# Tuning a minibinder against a carboxymuconolactone decarboxylase-like protein

The target was a carboxymuconolactone decarboxylase-like domain-containing protein from Pseudomonadota, and the binder was a 64-residue miniprotein.

Target sequence: MNKRELGEQRLKDVLGEKALEIINQRLGAISPDFANYIVEFTYGELYARRGLTDKSKELAAVTSLLAQHIFGLPLRSHFIGMINVGWQKEEIIELLIFLMNYLGAPTIVEAFVVLAETLKEAID

Starting binder: MSEEFLRRVERDKGPRAVALFLAINGDAEGYLRVKAQADDEDAEKIDLIWPLFFDDDGNYLMKR

Computed backbone of the complex, before any changes:
């Protein structure tokens, strides 16, 4: 399996088929090279490394995005990623509660809004 | 949680933060009161958070 094929498979496994379509269509329209970088490096190399479980990678990704105040599509995608790699909804809620001590209440309020929106859309 | 604490939270962080603190403590009645007093935008977001913590009857989902 070449780097592109592995990256597409890992991206689908973690974020789902719809996320791959969005990256190829939206980022690919703006910068094909950057879209390829996401697929081949991020997912084909970083997510293919075995030093962390997928659950641990998603924990790190979501926590890092929140610390940077990134609440858009990247956060929504990685909340979905947490579910796909085996996080229970209750565990995600507990993580956000715990993070209040480090990231502050306003940040975590917004994180809860995004989580609620994400889960509502996924159910529908 | 004291009335004074919640007033400080609302002043400094807003009604969404008050609602979240009430939800973490399982206080469905307090949550609904904060929603009822919030403007439309805040009430909408407060409503979105409700199902993460409470069922349709107001029972708390995060019990140990």
């Amino acid at each position: 399996m070449n780097k592109r094929e592995l990256g597409e498979q890992r991206l689908k496994d973690v974020l789902g088929e719809k996320a791959l379509e969005i990256i190829n269509q939206r980022l690919g329209a703006i910068s094909p090279d950057f879209a390829n970088y996401i697929v081949e490096f991020t997912y084909g190399e970083l997510y293919a490394r075995r030093g962390l479980t997928d659950k641990s990678k998603e924990l790190a990704a979501v926590t890092s995005l929140l610390a940077q105040h990134i609440f858009g599509l990247p956060l929504r995608s990685h909340f979905i990623g947490m579910i796909n790699v085996g996080w229970q909804k209750e565990e995600i809620i507990e993580l956000l509660i715990f993070l209040m001590n480090y990231l502050g209440a306003p940040t975590i309020v917004e994180a809860f809004v995004v989580l609620a929106e994400t889960l509502k859309e996924a159910i529908d | 949680m004291s009335e004074e604490f919640l007033r400080r939270v609302e002043r400094d962080k807003g009604p969404r933060a008050v609602a979240l603190f009430l939800a973490i403590n399982g206080d469905a009645e307090g949550y609904l009161r904060v929603k009822a007093q919030a403007d439309d935008e805040d009430a909408e977001k407060i409503d979105l958070i409700w199902p993460l913590f409470f069922d349709d009857d107001g029972n708390y989902l995060m019990k140990r």

The site was a helical, largely hydrophobic surface that included target residues I93, I97, M100, V109, F112 and V113, along with glutamates such as E110 and E117. The binder met it mainly through helices 2 and 4.

All structures and changes in binding described here were computed, not measured. Each mutant was made from and compared with the parent sequence, meaning the best design up to that point. Mutations were always in the binder.

## 1. L48W

L48, on helix 4, rested against target E117. Where L48W was made, predicted affinity slipped. The tryptophan reached target V113 as well, but binder K45 lost its salt bridge to target E117, suggesting that the bulky ring disturbed its neighbour.

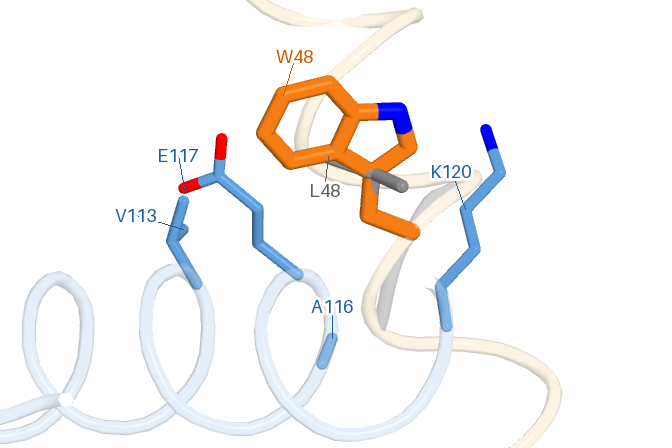
L48W, with the old side chain in gray, the new one in orange, and target V113, A116, E117 and K120 in blue. Only one of the repeated predictions is pictured each time, with dashes for its possible hydrogen bonds; the text follows the consensus of the predictions, so the two can differ.

## 2. I49D

I49, also on helix 4, lay against target F112 and V113. Checked in silico, I49D looked like a major downgrade. The binder could not be placed reliably, probably because burying a carboxylate against nonpolar residues strips away its water without supplying a partner.

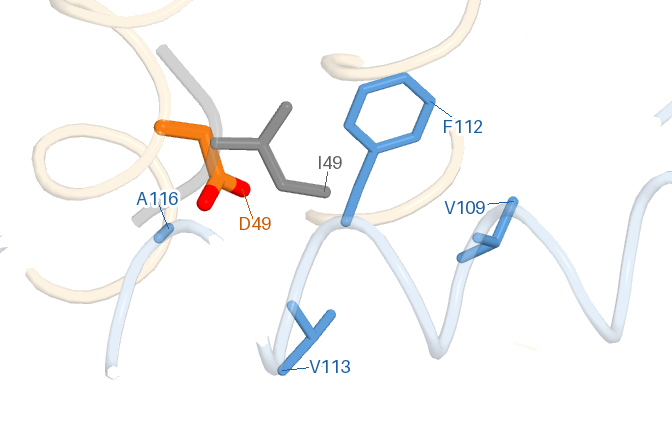
I49D beside target V109, F112, V113 and A116.

## 3. I49Y

An aromatic ring replaced the same isoleucine beside target F112 and V113. As a result of I49Y, computed affinity decreased sharply. Tyrosine kept both contacts, and the backbone of binder P51 gained a hydrogen bond to target K89. However, binder R16, L20 and K45 lost touch with target V109, I108 and V113, respectively, as though the larger ring had wedged the surfaces apart.

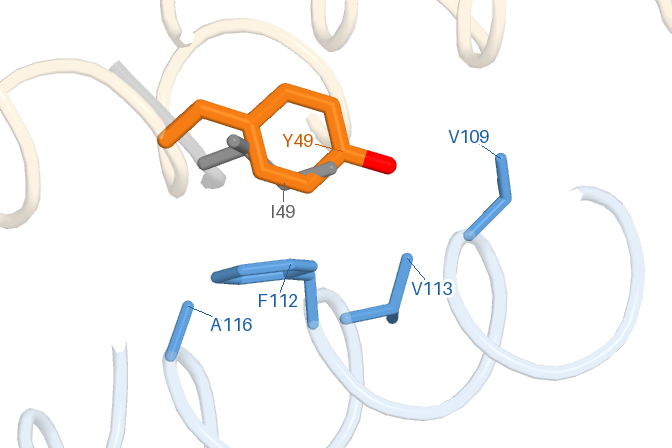
I49Y beside target V109, F112, V113 and A116.

## 4. L52I/F53W

On helix 4, L52 touched target I93, F112, L115 and A116, while F53 shared I93 and F112. L52I/F53W was predicted to make the binder bind worse. All those contacts survived and the tryptophan added target I97, so the contacts did not explain the loss, and neither mutation could be singled out.

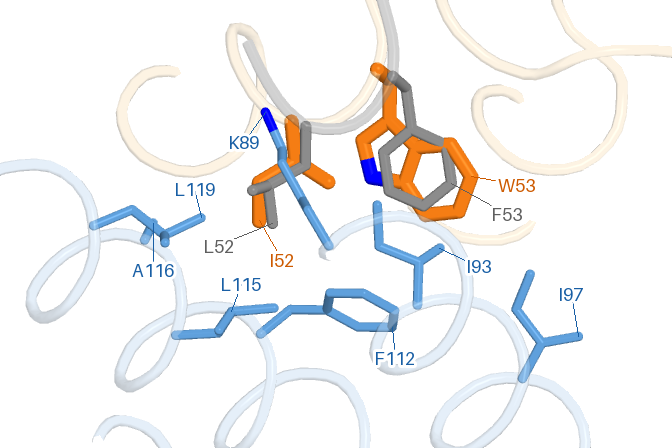
L52I/F53W among target I93, I97, F112, L115 and A116.

## 5. K45W/L48Y

K45, on helix 4, touched target V113 and formed a salt bridge with target E117, which binder L48 also contacted. Owing to K45W/L48Y, the modelled complex weakened greatly. No dependable binding geometry emerged. Losing a charge pair while crowding two rings onto adjacent helical turns was a plausible cause.

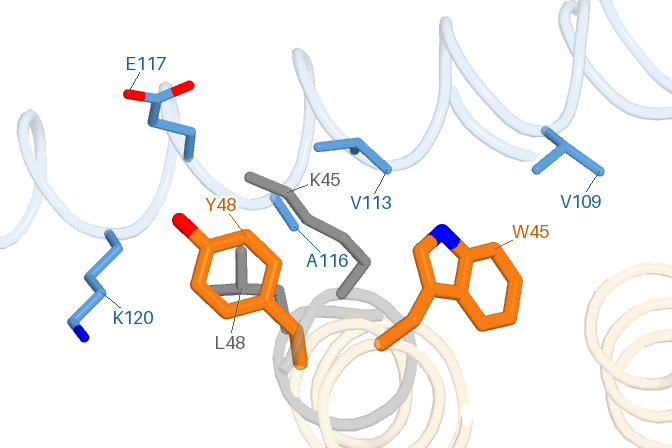
K45W/L48Y near target V113, A116 and E117.

## 6. F21L/L52N

F21, on helix 2, met target M100 and A105, while L52 covered the patch around target F112 and L115. Where F21L/L52N was made, expected affinity plunged, and the binder's position became uncertain. Shrinking one hydrophobic side chain and making another polar may have loosened both helices, though their separate effects were unknown.

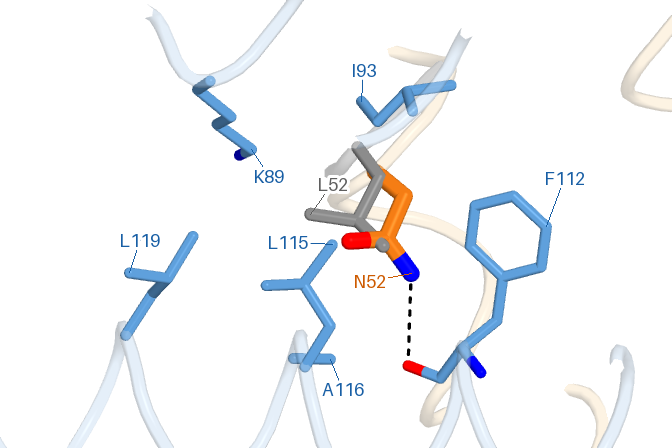
L52N facing target I93, F112, L115 and A116.

## 7. R16A

R16, on helix 2, leaned on target V109. Checked in silico, R16A looked like an upgrade, and this mutant became the parent sequence. Alanine kept the V109 contact. Binder K45 switched its salt bridge from target E117 to E110, binder F53 gained target I97, and binder L48 left E117. A methyl group apparently sufficed beside the valine, and removing the long, charged side chain may have let the binder settle more favorably.

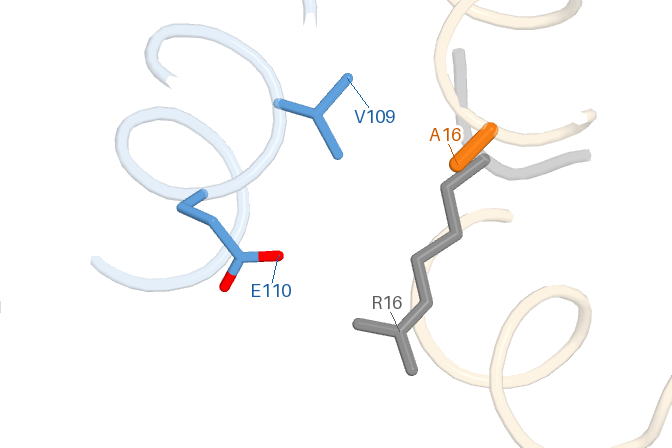
R16A next to target V109 and E110.

## 8. A17S/F21Y

On helix 2, A17 only grazed target A105 and V109, and F21 now touched just target M100. As a result of A17S/F21Y, predicted affinity increased, and both mutations joined R16A in the parent sequence. Serine brushed target A105, P106 and V109, while tyrosine contacted both M100 and A105. The pair may have improved the fit while preserving an aromatic ring against the methionine, but neither was tested alone.

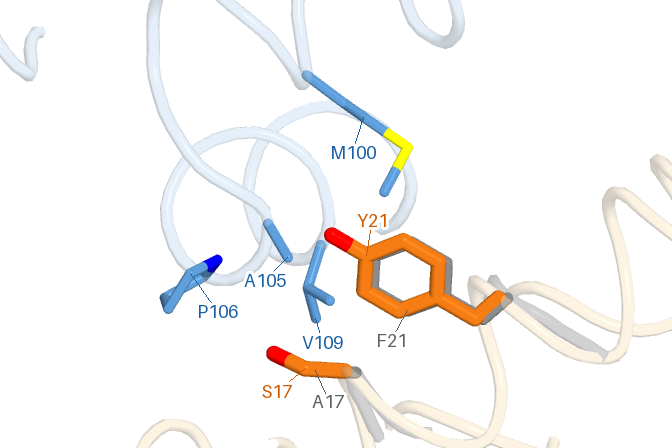
A17S/F21Y with target M100, A105, P106 and V109.

## 9. I49T/L52K

I49 contacted target F112 and V113, and L52 contacted target F112, L115 and A116. I49T/L52K was predicted to make the binder bind far worse. No trustworthy arrangement of the complex was found. A hydroxyl and a positive charge were probably poor substitutes for the hydrocarbon covering F112.

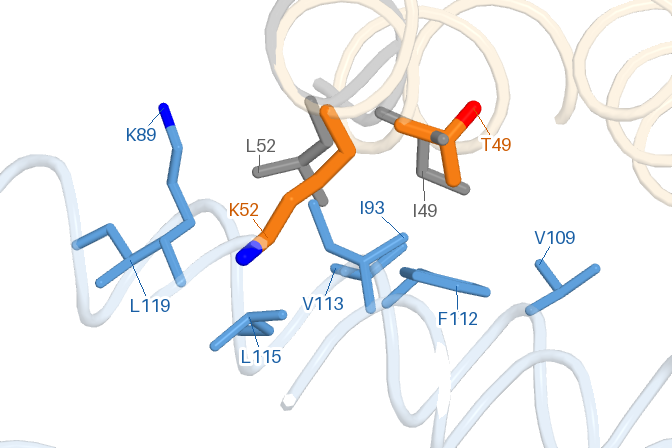
I49T/L52K laid onto the earlier design's pose, near target I93, F112, V113 and L115.

## 10. L20A/K45R

L20, on helix 2, spanned target M100, I108, V109 and F112, while K45 paired with target E110 and touched V113. Owing to L20A/K45R, the modelled complex weakened severely. Alanine retained only V109, arginine paired with target E117, and the binder shifted. New contacts appeared, including a salt bridge from binder K13 to target E110, but binder Y21 and I49 lost target M100 and F112, respectively. Removing the leucine plausibly cost an anchor, although the arginine may have contributed.

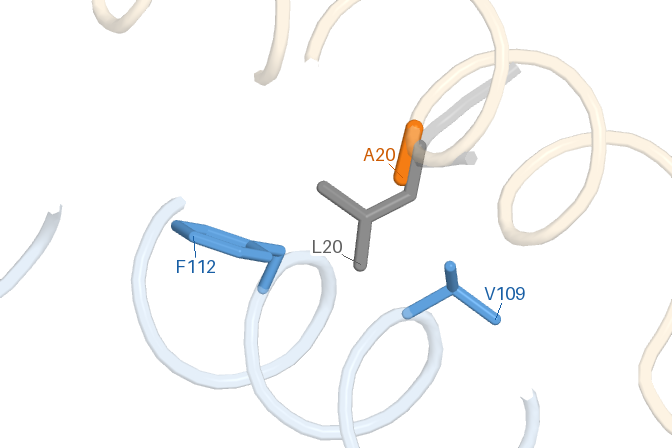
L20A near target V109 and F112, with the old binder laid onto the new pose.

## 11. L52Y

L52 sat against target F112, L115 and A116. Where L52Y was made, computed affinity fell steeply. Tyrosine added target K89 and I93 and hydrogen-bonded to the backbone of F112 and A116. Nearby contacts were reshuffled, with some gained, but binder I49, F53 and M62 lost target V113, I93 and E90, respectively. Accommodating the hydroxyl may have cost more than its hydrogen bonds returned.

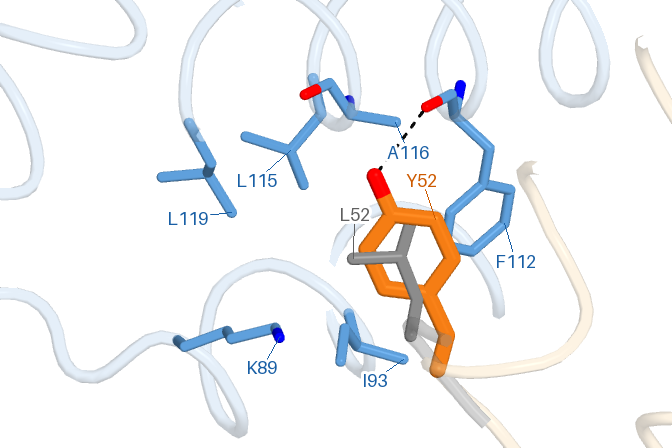
L52Y among target K89, I93, F112, L115 and A116.

## 12. Y21F/I49Y

Y21 touched target M100 and A105, and I49 touched target F112 and V113. Checked in silico, Y21F/I49Y looked like a large downgrade. F21 traded A105 for target V109. Y49 kept its partners, but binder A16 lost target V109 and binder L20 lost target M100 and I108. This echoed mutant 3, suggesting again that tyrosine at position 49 disturbed the seating of helix 2.

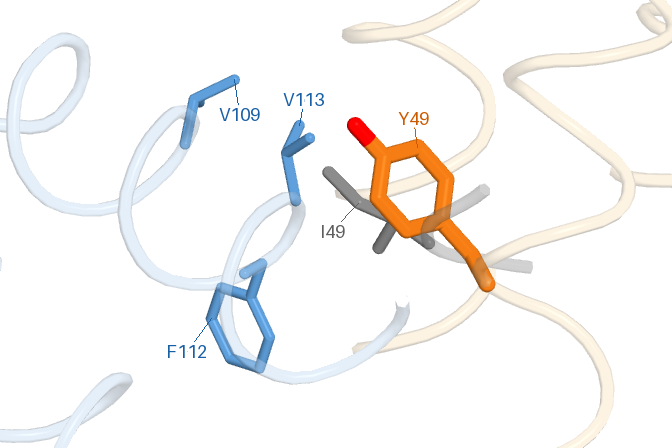
I49Y against target V109, F112 and V113.

## 13. M1L/A16R

M1, at the binder's N-terminus, had no lasting target contact, and A16 touched target V109. As a result of M1L/A16R, expected affinity decreased. L1 likewise made no stable contact and arginine kept V109, but binder K45 lost its salt bridge to target E110. Since mutant 7 had isolated the reverse change, the arginine was the likelier cause.

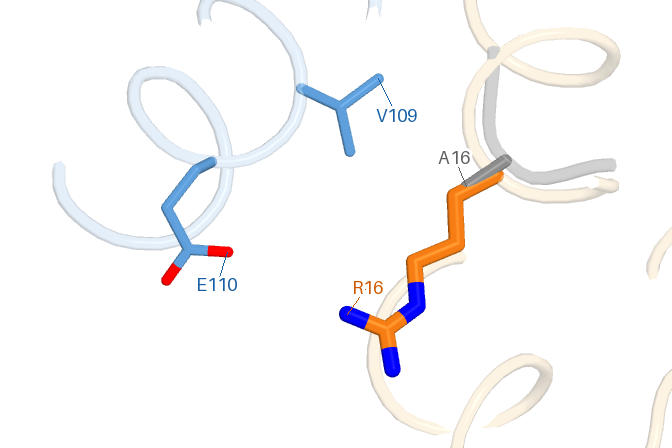
A16R next to target V109 and E110.

## 14. S17V/L52Y

S17 skimmed target A105, P106 and V109, while L52 met target F112, L115 and A116. S17V/L52Y was predicted to make the binder bind much worse. Valine settled against A105 and P106 and tyrosine repeated its backbone hydrogen bonds, but binder K13, A16 and L20 lost target P106, V109 and I108, respectively. L52Y alone had been very costly, so the valine's effect remained unclear.

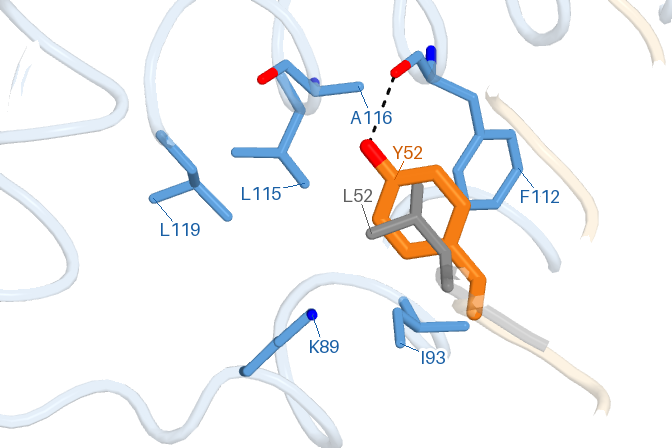
L52Y beside target K89, I93, F112, L115 and A116.

## 15. Y21P/K45R

Y21 lay against target M100 and A105, and K45 engaged target E110 and V113. Owing to Y21P/K45R, the modelled complex weakened greatly. Arginine preserved both of the lysine's interactions, whereas proline held no consistent contact, and binder F53 lost target I97. Proline lacks the backbone hydrogen that a helix needs, so it may have distorted helix 2 as well as removing the aromatic ring, though its effect was not isolated.

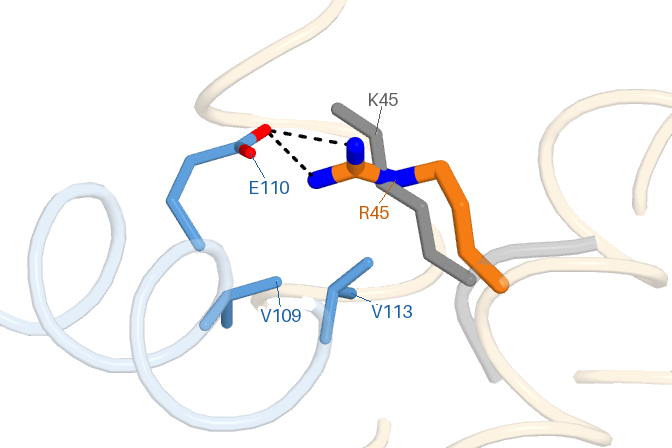
K45R near target V109, E110 and V113.

## 16. K45E

This mutation reversed the charge of K45, which paired with target E110 and touched V113. Where K45E was made, predicted affinity dropped. Glutamate kept the V113 contact but sat close to E110, so an attraction had probably become a repulsion.

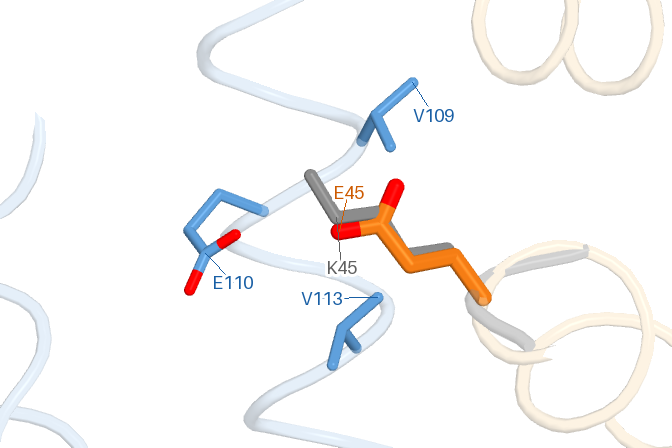
K45E near target V109, E110 and V113.

## 17. K13M/L52F

K13, on helix 1, touched target P106, and L52 touched target F112, L115 and A116. Checked in silico, K13M/L52F looked like a wash, and the parent sequence was retained. Methionine kept P106, while phenylalanine added target K89, I93 and L119. Unless the two mutations offset each other, this suggested that tyrosine's difficulty at position 52 lay in its hydroxyl more than its ring.

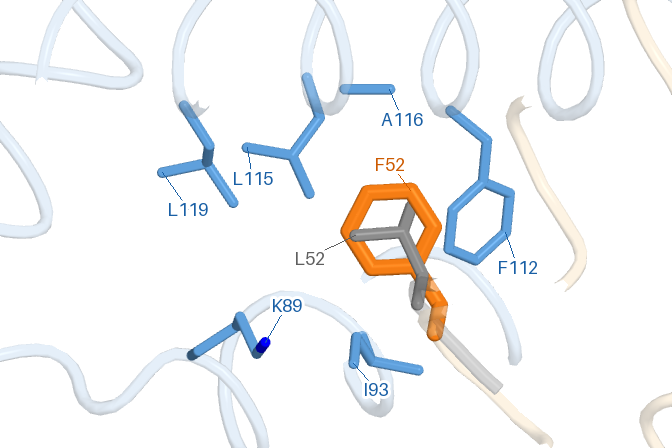
L52F among target K89, I93, F112, L115, A116 and L119.

## The resulting design and what the target wants

The best design was mutant 8, which carried R16A/A17S/F21Y. It was predicted to bind far better than the starting binder, and its interface was modelled with confidence.

Final binder: MSEEFLRRVERDKGPASVALYLAINGDAEGYLRVKAQADDEDAEKIDLIWPLFFDDDGNYLMKR

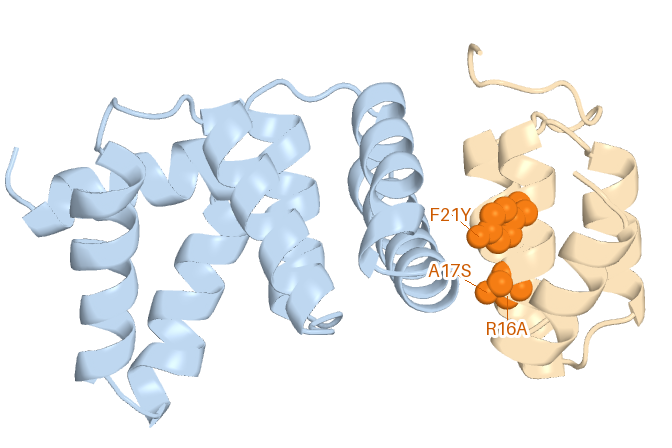
The whole final complex, with the target in pale blue, the binder in pale orange, and side chains that differ from the start as orange spheres.

The predictions favored a closely fitted hydrophobic face built from two helices. Binder L20, I49, L52 and F53 surrounded target F112, while binder Y21 and I24 covered target M100. Outside those helices, binder K13 touched target P106, and binder M62 lay against target E90, I93 and E94.

On helix 2, the predictions favored a small side chain at position 16, leucine at 20, and serine at 17 together with an aromatic tyrosine at 21. On helix 4, they favored a positive charge at 45 within reach of target E110, isoleucine at 49, and a nonpolar residue at 52, where leucine served well and phenylalanine appeared tolerable.

They argued against aspartate or tyrosine at 49, tryptophan at 48 and a negative charge at 45. Every mutant with a polar group at 52, alanine at 20 or proline at 21 also fared much worse, although most of these carried a second mutation. Extra contacts from a larger side chain did not by themselves improve predicted binding, and they often came at the expense of packing elsewhere.